# Editing a minibinder against a UspA domain protein

The target is a UspA domain protein.

Target sequence: MYKRILIPTDGSDVAEAAIEQAVDLAAKYDAELHALYVVDTDAVAYGLGTEQVDRLKQGKFGEMTELREEAESATRFVHELAEEHGVDVVEHHAGGQPHQVIASHAEDNDIDLIVMGSHGRAGVRRALLGSVTERTLRSTHTPVLVVDYQDVE

Starting binder sequence: MDYIDEFLDKIKDLSPKEKKTFKDIIEYYFEKDKDYEVEVRKDDDDGTITFYFKNGIRLYGRR

Computed backbone of the complex, before any changes:
């Protein structure tokens, strides 16, 4: 049975926890893992021209060496872990408002599950969601698995 | 005691694809720990279904 799992990544430790979970699920169910690096254009657009912003939205980072290197670094962990588990990876780059990019990508690629990270908070009955995660939940019908990053030692 | 009946009622309006995804995720975590406790809530306002697993893991489905 074929399944597609989307794992948005920004290279953070929070994303790594979600990536570990997504890879294990993909290996268990023989799913294709879609790694999506999203540039938040509102966060980086200040001082950029319209053409540069349009390129970022299309995931064309080539003239922006630092962003290209960040995208490669952010997806490297996904590729390394997936290879270790025999999981196929499809890499995507895009820009825009992260929650909209994630929701649209899930629809466009027939994603069965989105896996995202959030910051957990010890002692709180309701885990705190990041704004991107909360907005993504409201923007898609695709099931979302949220993996809290907690230092459980 | 039988989470299956409560689970099926909570997700009855989801598409077959969504139901399959939820079932697979539930089974995945129960296989890791058969004493796994899962709390299921449905938001009456927007129909969001949330499964609360251990270790800060949650599964969300939106209707």

Every structure here, and every verdict on whether an edit helps, hurts or leaves binding alone, comes from computation rather than measurement.

## Step 1: R58P

R58P makes the binder far less likely to bind, by the model. In the starting design, our first reference, R58 lies in the third strand and forms a backbone hydrogen bond with target V146. With proline there, the model cannot place the binder reliably. Proline lacks an amide hydrogen and fits poorly in strands, so it probably disrupts the pairing between the two backbones.

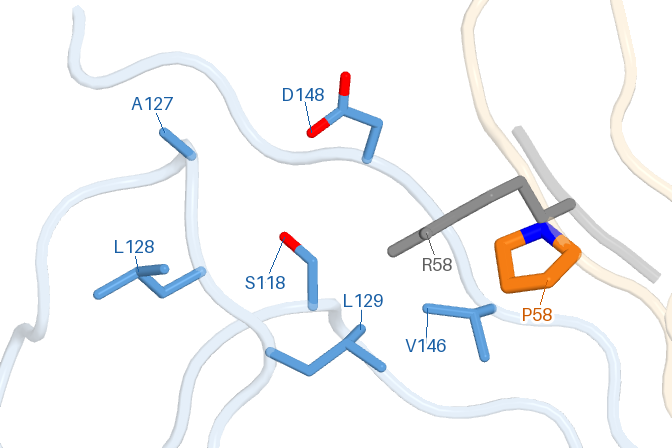
R58P near target V146 and D148, with the old side chain in gray, the new one in orange and target residues in blue. Dashes in these pictures mark polar contacts in a single prediction; the discussion ignores those that don't recur across predictions.

## Step 2: L59V

Predicted affinity is lower with L59V. Valine at this strand position still meets target L145, as leucine did, but contacts shift elsewhere: binder T21, in the second helix, loses its hydrogen bond to the backbone of target D112. A side chain that branches right next to the backbone may fit this spot less well than leucine.

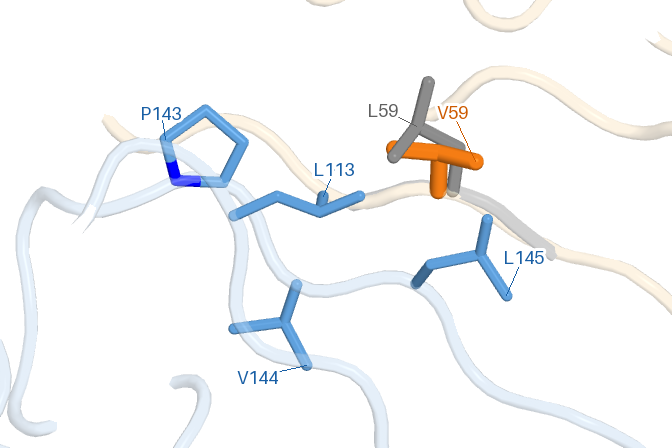
L59V beside target L113, V144 and L145.

## Step 3: G56K

G56K lowers predicted affinity. This loop residue, just before the third strand, keeps its backbone hydrogen bond with target D148, and the lysine adds a contact with target Q150. However, binder T21 again loses its bond to target D112. Glycine can adopt backbone angles that strain other residues, and this loop may depend on that freedom.

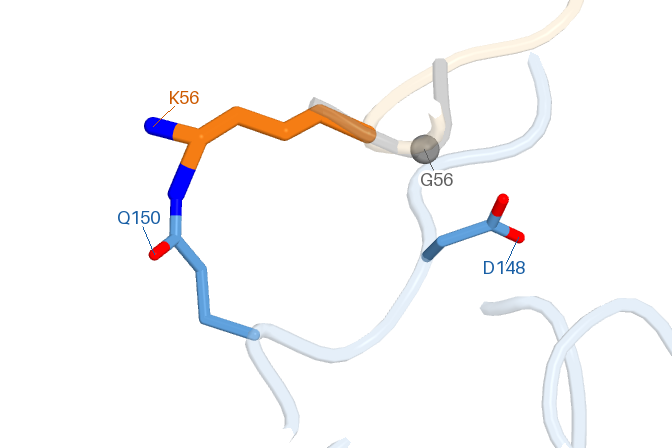
G56K with target D148 and Q150.

## Step 4: D24E/I57P

With D24E/I57P, the model finds binding less likely. In the second helix, glutamate keeps the aspartate's salt bridge with target K3 and its contacts with target Y29. In the strand, proline touches target L145 as isoleucine did. The bond from binder T21 to target D112 is lost. A proline in the strand is the natural suspect, but the two edits are not separated here.

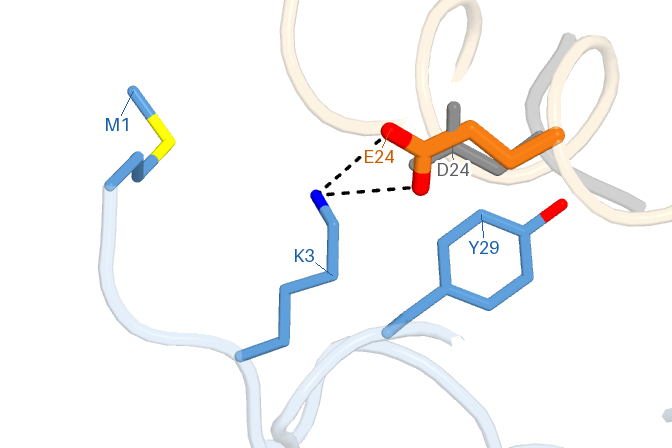
D24E near target M1, K3 and Y29.

## Step 5: Y60W

The edit Y60W gives lower predicted affinity. Tryptophan preserves this strand residue's backbone bond with target V144 and its contacts with target L137 and V146, and it also reaches target L129. Meanwhile the second helix gains contacts with target Y2 but loses those from binder E18 to target P143, T21 to target D112 and D24 to target K3. The larger ring may shift how the whole binder sits.

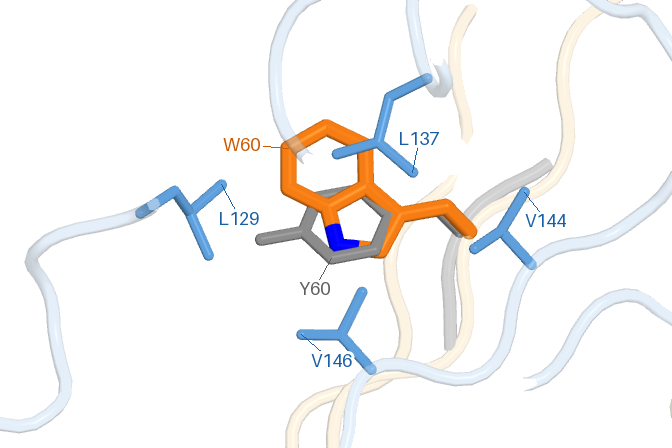
Y60W among target L129, L137, V144 and V146.

## Step 6: D46E

Predicted affinity is higher with D46E. The aspartate in this binder loop has no consistent partner in the reference, whereas glutamate forms a salt bridge with target R138. Binder R62 also gains a backbone hydrogen bond to target H141. One extra methylene probably lets the same negative charge reach the arginine more comfortably. This design becomes the reference.

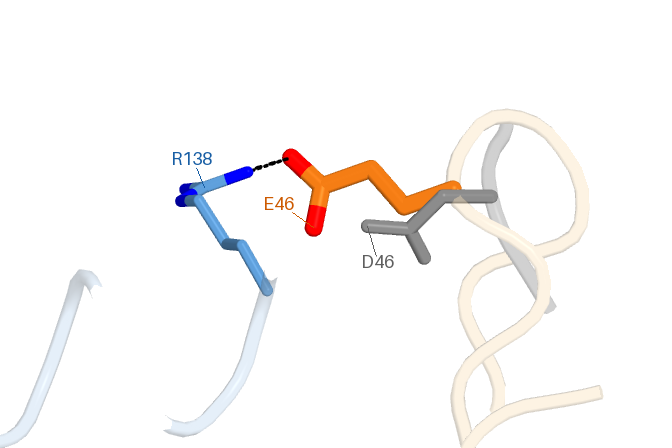
D46E with target R138.

## Step 7: R58I/L59I

Together, R58I/L59I leave the binder much less likely to bind in the model. Position 58 retains its backbone bond with target V146 but gives up the salt bridge that arginine makes with target D148 in the current reference. I59 only grazes target L145, against which leucine rested. Binder K17 and T21 also lose their hydrogen bonds to the backbone of target D110 and D112, respectively. This step alone cannot divide the blame.

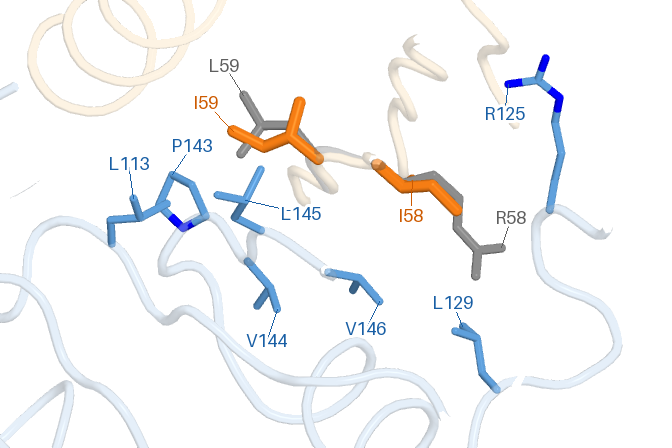
R58I/L59I alongside target L113, V144, L145 and V146.

## Step 8: G56S

G56S is less likely to bind, by the model. Serine holds the backbone bond with target D148 and leans against that residue, while binder R62 loses its bond to target H141. Since a small side chain and a long one both cost something here, the loop probably prefers glycine itself.

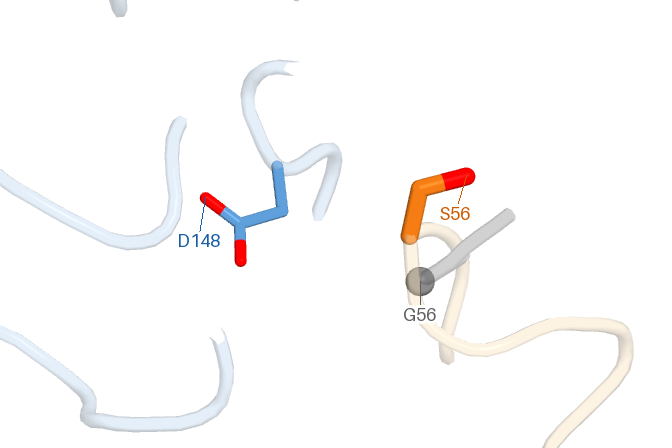
G56S next to target D148.

## Step 9: E46W/R63Q

Predicted affinity drops sharply with E46W/R63Q. Tryptophan lies against target E134, L137 and R138 but cannot make the glutamate's salt bridge. At the binder's C-terminus, R63 only brushed target H141, and Q63 finds no lasting partner. Helix contacts with target D110, P143 and Q21 are lost too. Replacing a charge pair with a bulky ring is a plausible cause, though neither edit is tested alone.

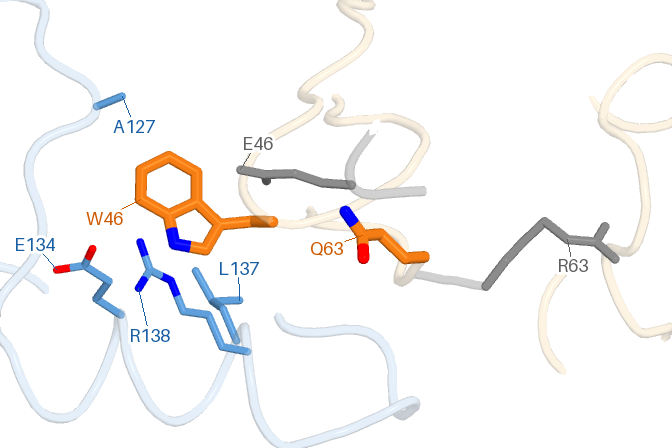
E46W/R63Q near target E134, L137 and R138, with the old binder laid onto the new pose.

## Step 10: R58I

On its own, R58I leaves predicted affinity about the same, and the reference keeps its arginine. The salt bridge with target D148 disappears while the backbone bond with target V146 survives. Position 58 thus seems to contribute mainly through its backbone, which isoleucine preserves and proline does not. This also points to L59I, alone or in combination, as the trouble in step 7, consistent with the result for valine.

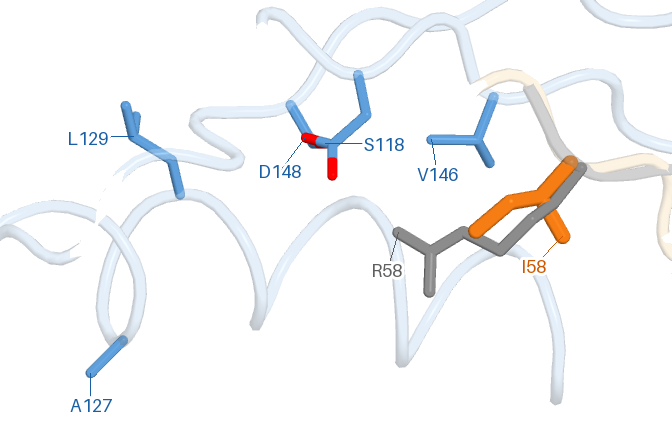
R58I near target V146 and D148.

## Step 11: G56R/Y60F

The model rates G56R/Y60F as far less likely to bind. Both residues lose their backbone hydrogen bonds, position 56 with target D148 and position 60 with target V144, and both are left only skimming the target. The strand pairing appears to loosen at each end. Losing glycine has hurt before, so the result does not show whether the tyrosine hydroxyl matters.

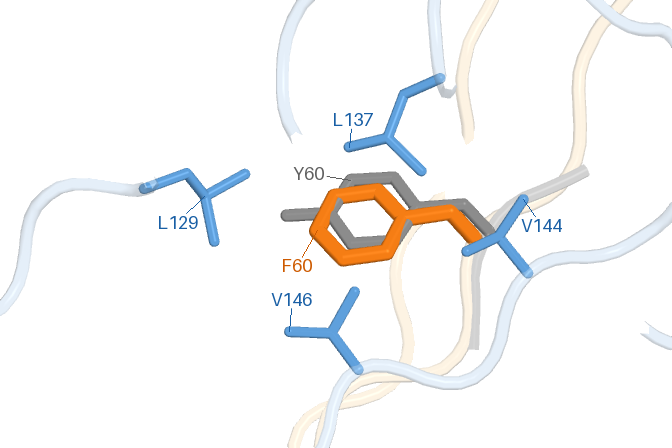
Y60F with target L129, L137, V144 and V146.

## Step 12: E18Q/R63Q

E18Q/R63Q raises predicted affinity. In the second helix, Q18 keeps the glutamate's contact with target P143 and adds a hydrogen bond to the backbone of target H141. Unlike a charged glutamate, its amide can donate such a bond. Q63 now makes a backbone hydrogen bond to H141 as well, where arginine scarcely made contact.

Both edits engage the same target loop, and the gain cannot be assigned to either alone. They join D46E in the new reference.

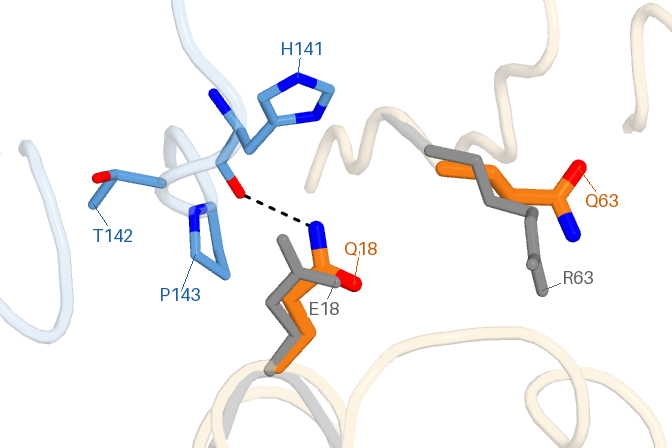
E18Q/R63Q around target H141, T142 and P143.

## Step 13: Q63M

With Q63M, predicted affinity is lower. The terminal residue loses its backbone bond to target H141 and retains only a faint contact. Methionine is similar to glutamine in size but nonpolar. Because the lost bond belongs to the backbone, the side chain probably acts indirectly, by influencing where the end of the chain settles.

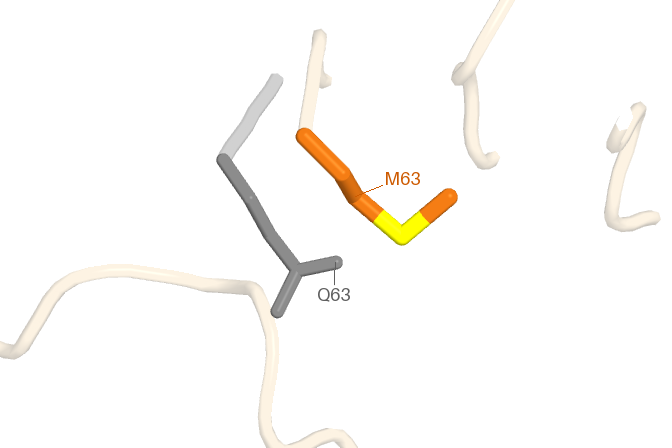
Q63M, with no target residue close enough to be drawn.

## Step 14: K17R/D24E

K17R/D24E makes little difference to predicted affinity, and neither edit is kept. In the second helix, R17 maintains the salt bridge with target D112 and adds a hydrogen bond to the backbone of target D110. E24 forms a salt bridge with target K3, which the current reference lacks.

However, binder K20 loses contact with target M1 and sits near the like charge of K3, perhaps offsetting the gains. That D24E is tolerated here adds to the suspicion of proline in step 4.

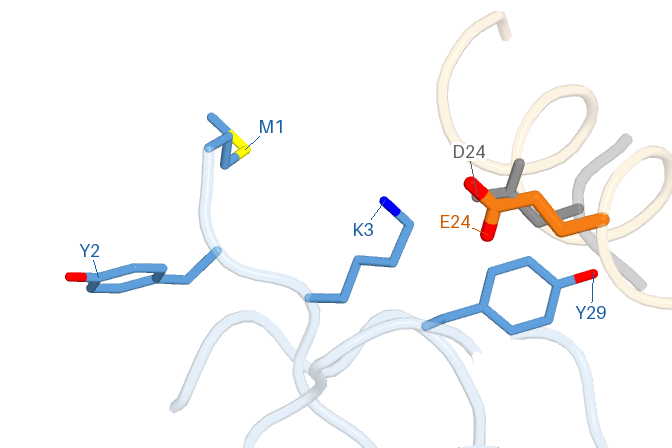
D24E beside target M1, Y2, K3 and Y29.

## Step 15: I57N/R58I

The binder is about as likely to bind with I57N/R58I, by the model. N57 trades isoleucine's contact with target L145 for one with V147, and forms hydrogen bonds to target Q21 and the backbone of target D148. I58 keeps the strand pairing but not the salt bridge. Polar bonds apparently can stand in for the hydrophobic contact at 57. The reference stays unchanged.

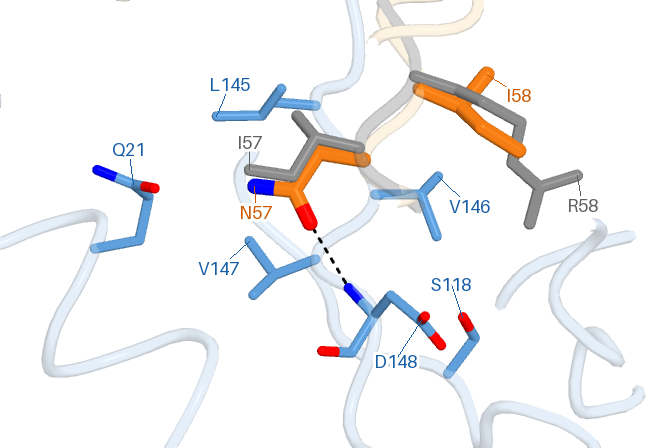
I57N/R58I with target Q21, L145, V146, V147 and D148.

## Step 16: R58I

Applied alone to the current reference, R58I has essentially no effect on predicted affinity and is not adopted. As in step 10, the backbone bond with target V146 holds and the salt bridge with target D148 goes. That charge pair appears dispensable in both backgrounds.

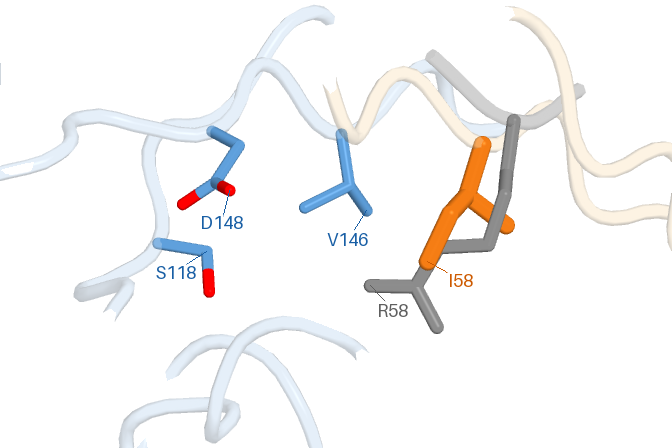
R58I near target S118, V146 and D148.

## Step 17: Q63V

Binding becomes less likely in the model with Q63V. Like methionine, valine loses the backbone bond to target H141. Neighboring binder R62 gains a hydrogen bond to the backbone of target R138 and a contact with target T140, but these do not compensate. Two differently shaped nonpolar residues now fall short of glutamine, suggesting that its polar amide suits this terminus.

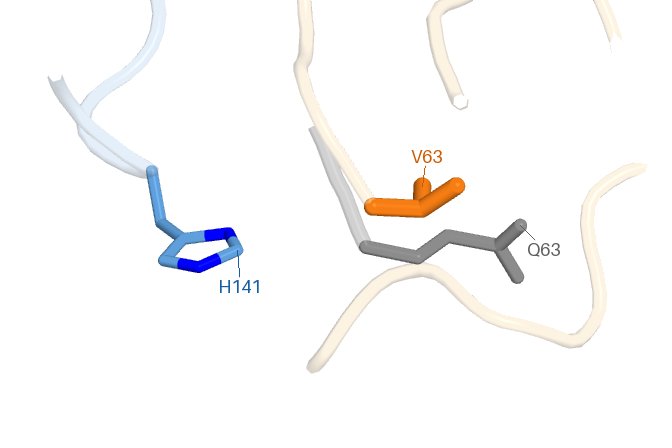
Q63V beside target H141.

## Step 18: K17R/I57N

Predicted affinity stays roughly level with K17R/I57N, so the reference stands. R17 again reaches the backbone of target D110 while keeping its salt bridge with target D112. N57 exchanges target L145 for V147 and bonds to the backbone of target D148, and binder R58 loses its salt bridge with that aspartate. The gains and losses seem to cancel.

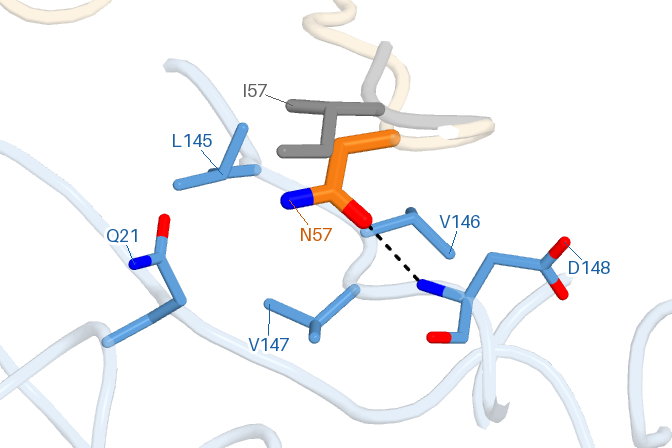
I57N among target Q21, L145, V147 and D148.

## The final design

The best design is the reference from step 12, carrying E18Q/D46E/R63Q. The model places its interface with confidence and finds it far more likely to bind than the starting design.

Final binder sequence: MDYIDEFLDKIKDLSPKQKKTFKDIIEYYFEKDKDYEVEVRKDDDEGTITFYFKNGIRLYGRQ

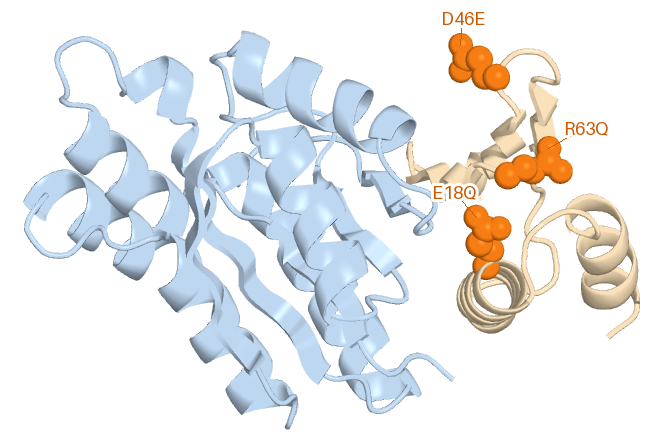
The whole final complex, with the target in pale blue, the binder in pale orange and the side chains that differ from the start as orange spheres.

## What this target wants from a binder

The predictions favor an intact backbone pairing, with binder G56, R58 and Y60 bonded to target D148, V146 and V144, respectively. They favor glycine at 56, leucine at 59 against target L145, and tyrosine over tryptophan at 60 near target L137. Position 58 accepts arginine or isoleucine, and 57 appears to accept isoleucine or asparagine.

The second helix supplies the other main contact surface. A positive side chain at binder position 17 pairs with target D112, and binder T21 bonds to that residue's backbone, a bond missing from many of the poorer designs. Binder F22 meets target P143, binder I25 meets target L25 and L113, binder Y28 bonds to target Q21 and D24, and binder E31 pairs with target K28. Positions 21, 22, 25, 28 and 31 are never edited, so their preferences are untested.

The predicted gains come from modest polar edits around the edge: glutamate at binder position 46 to reach target R138, and glutamines at 18 and 63, introduced together, to engage target H141.

The predictions argue against proline in the pairing strand, replacing G56, branching next to the backbone at 59, and nonpolar residues at 63. Tryptophan is also best avoided at 60 and probably at 46, where the extra surface it touches comes with lost contacts elsewhere.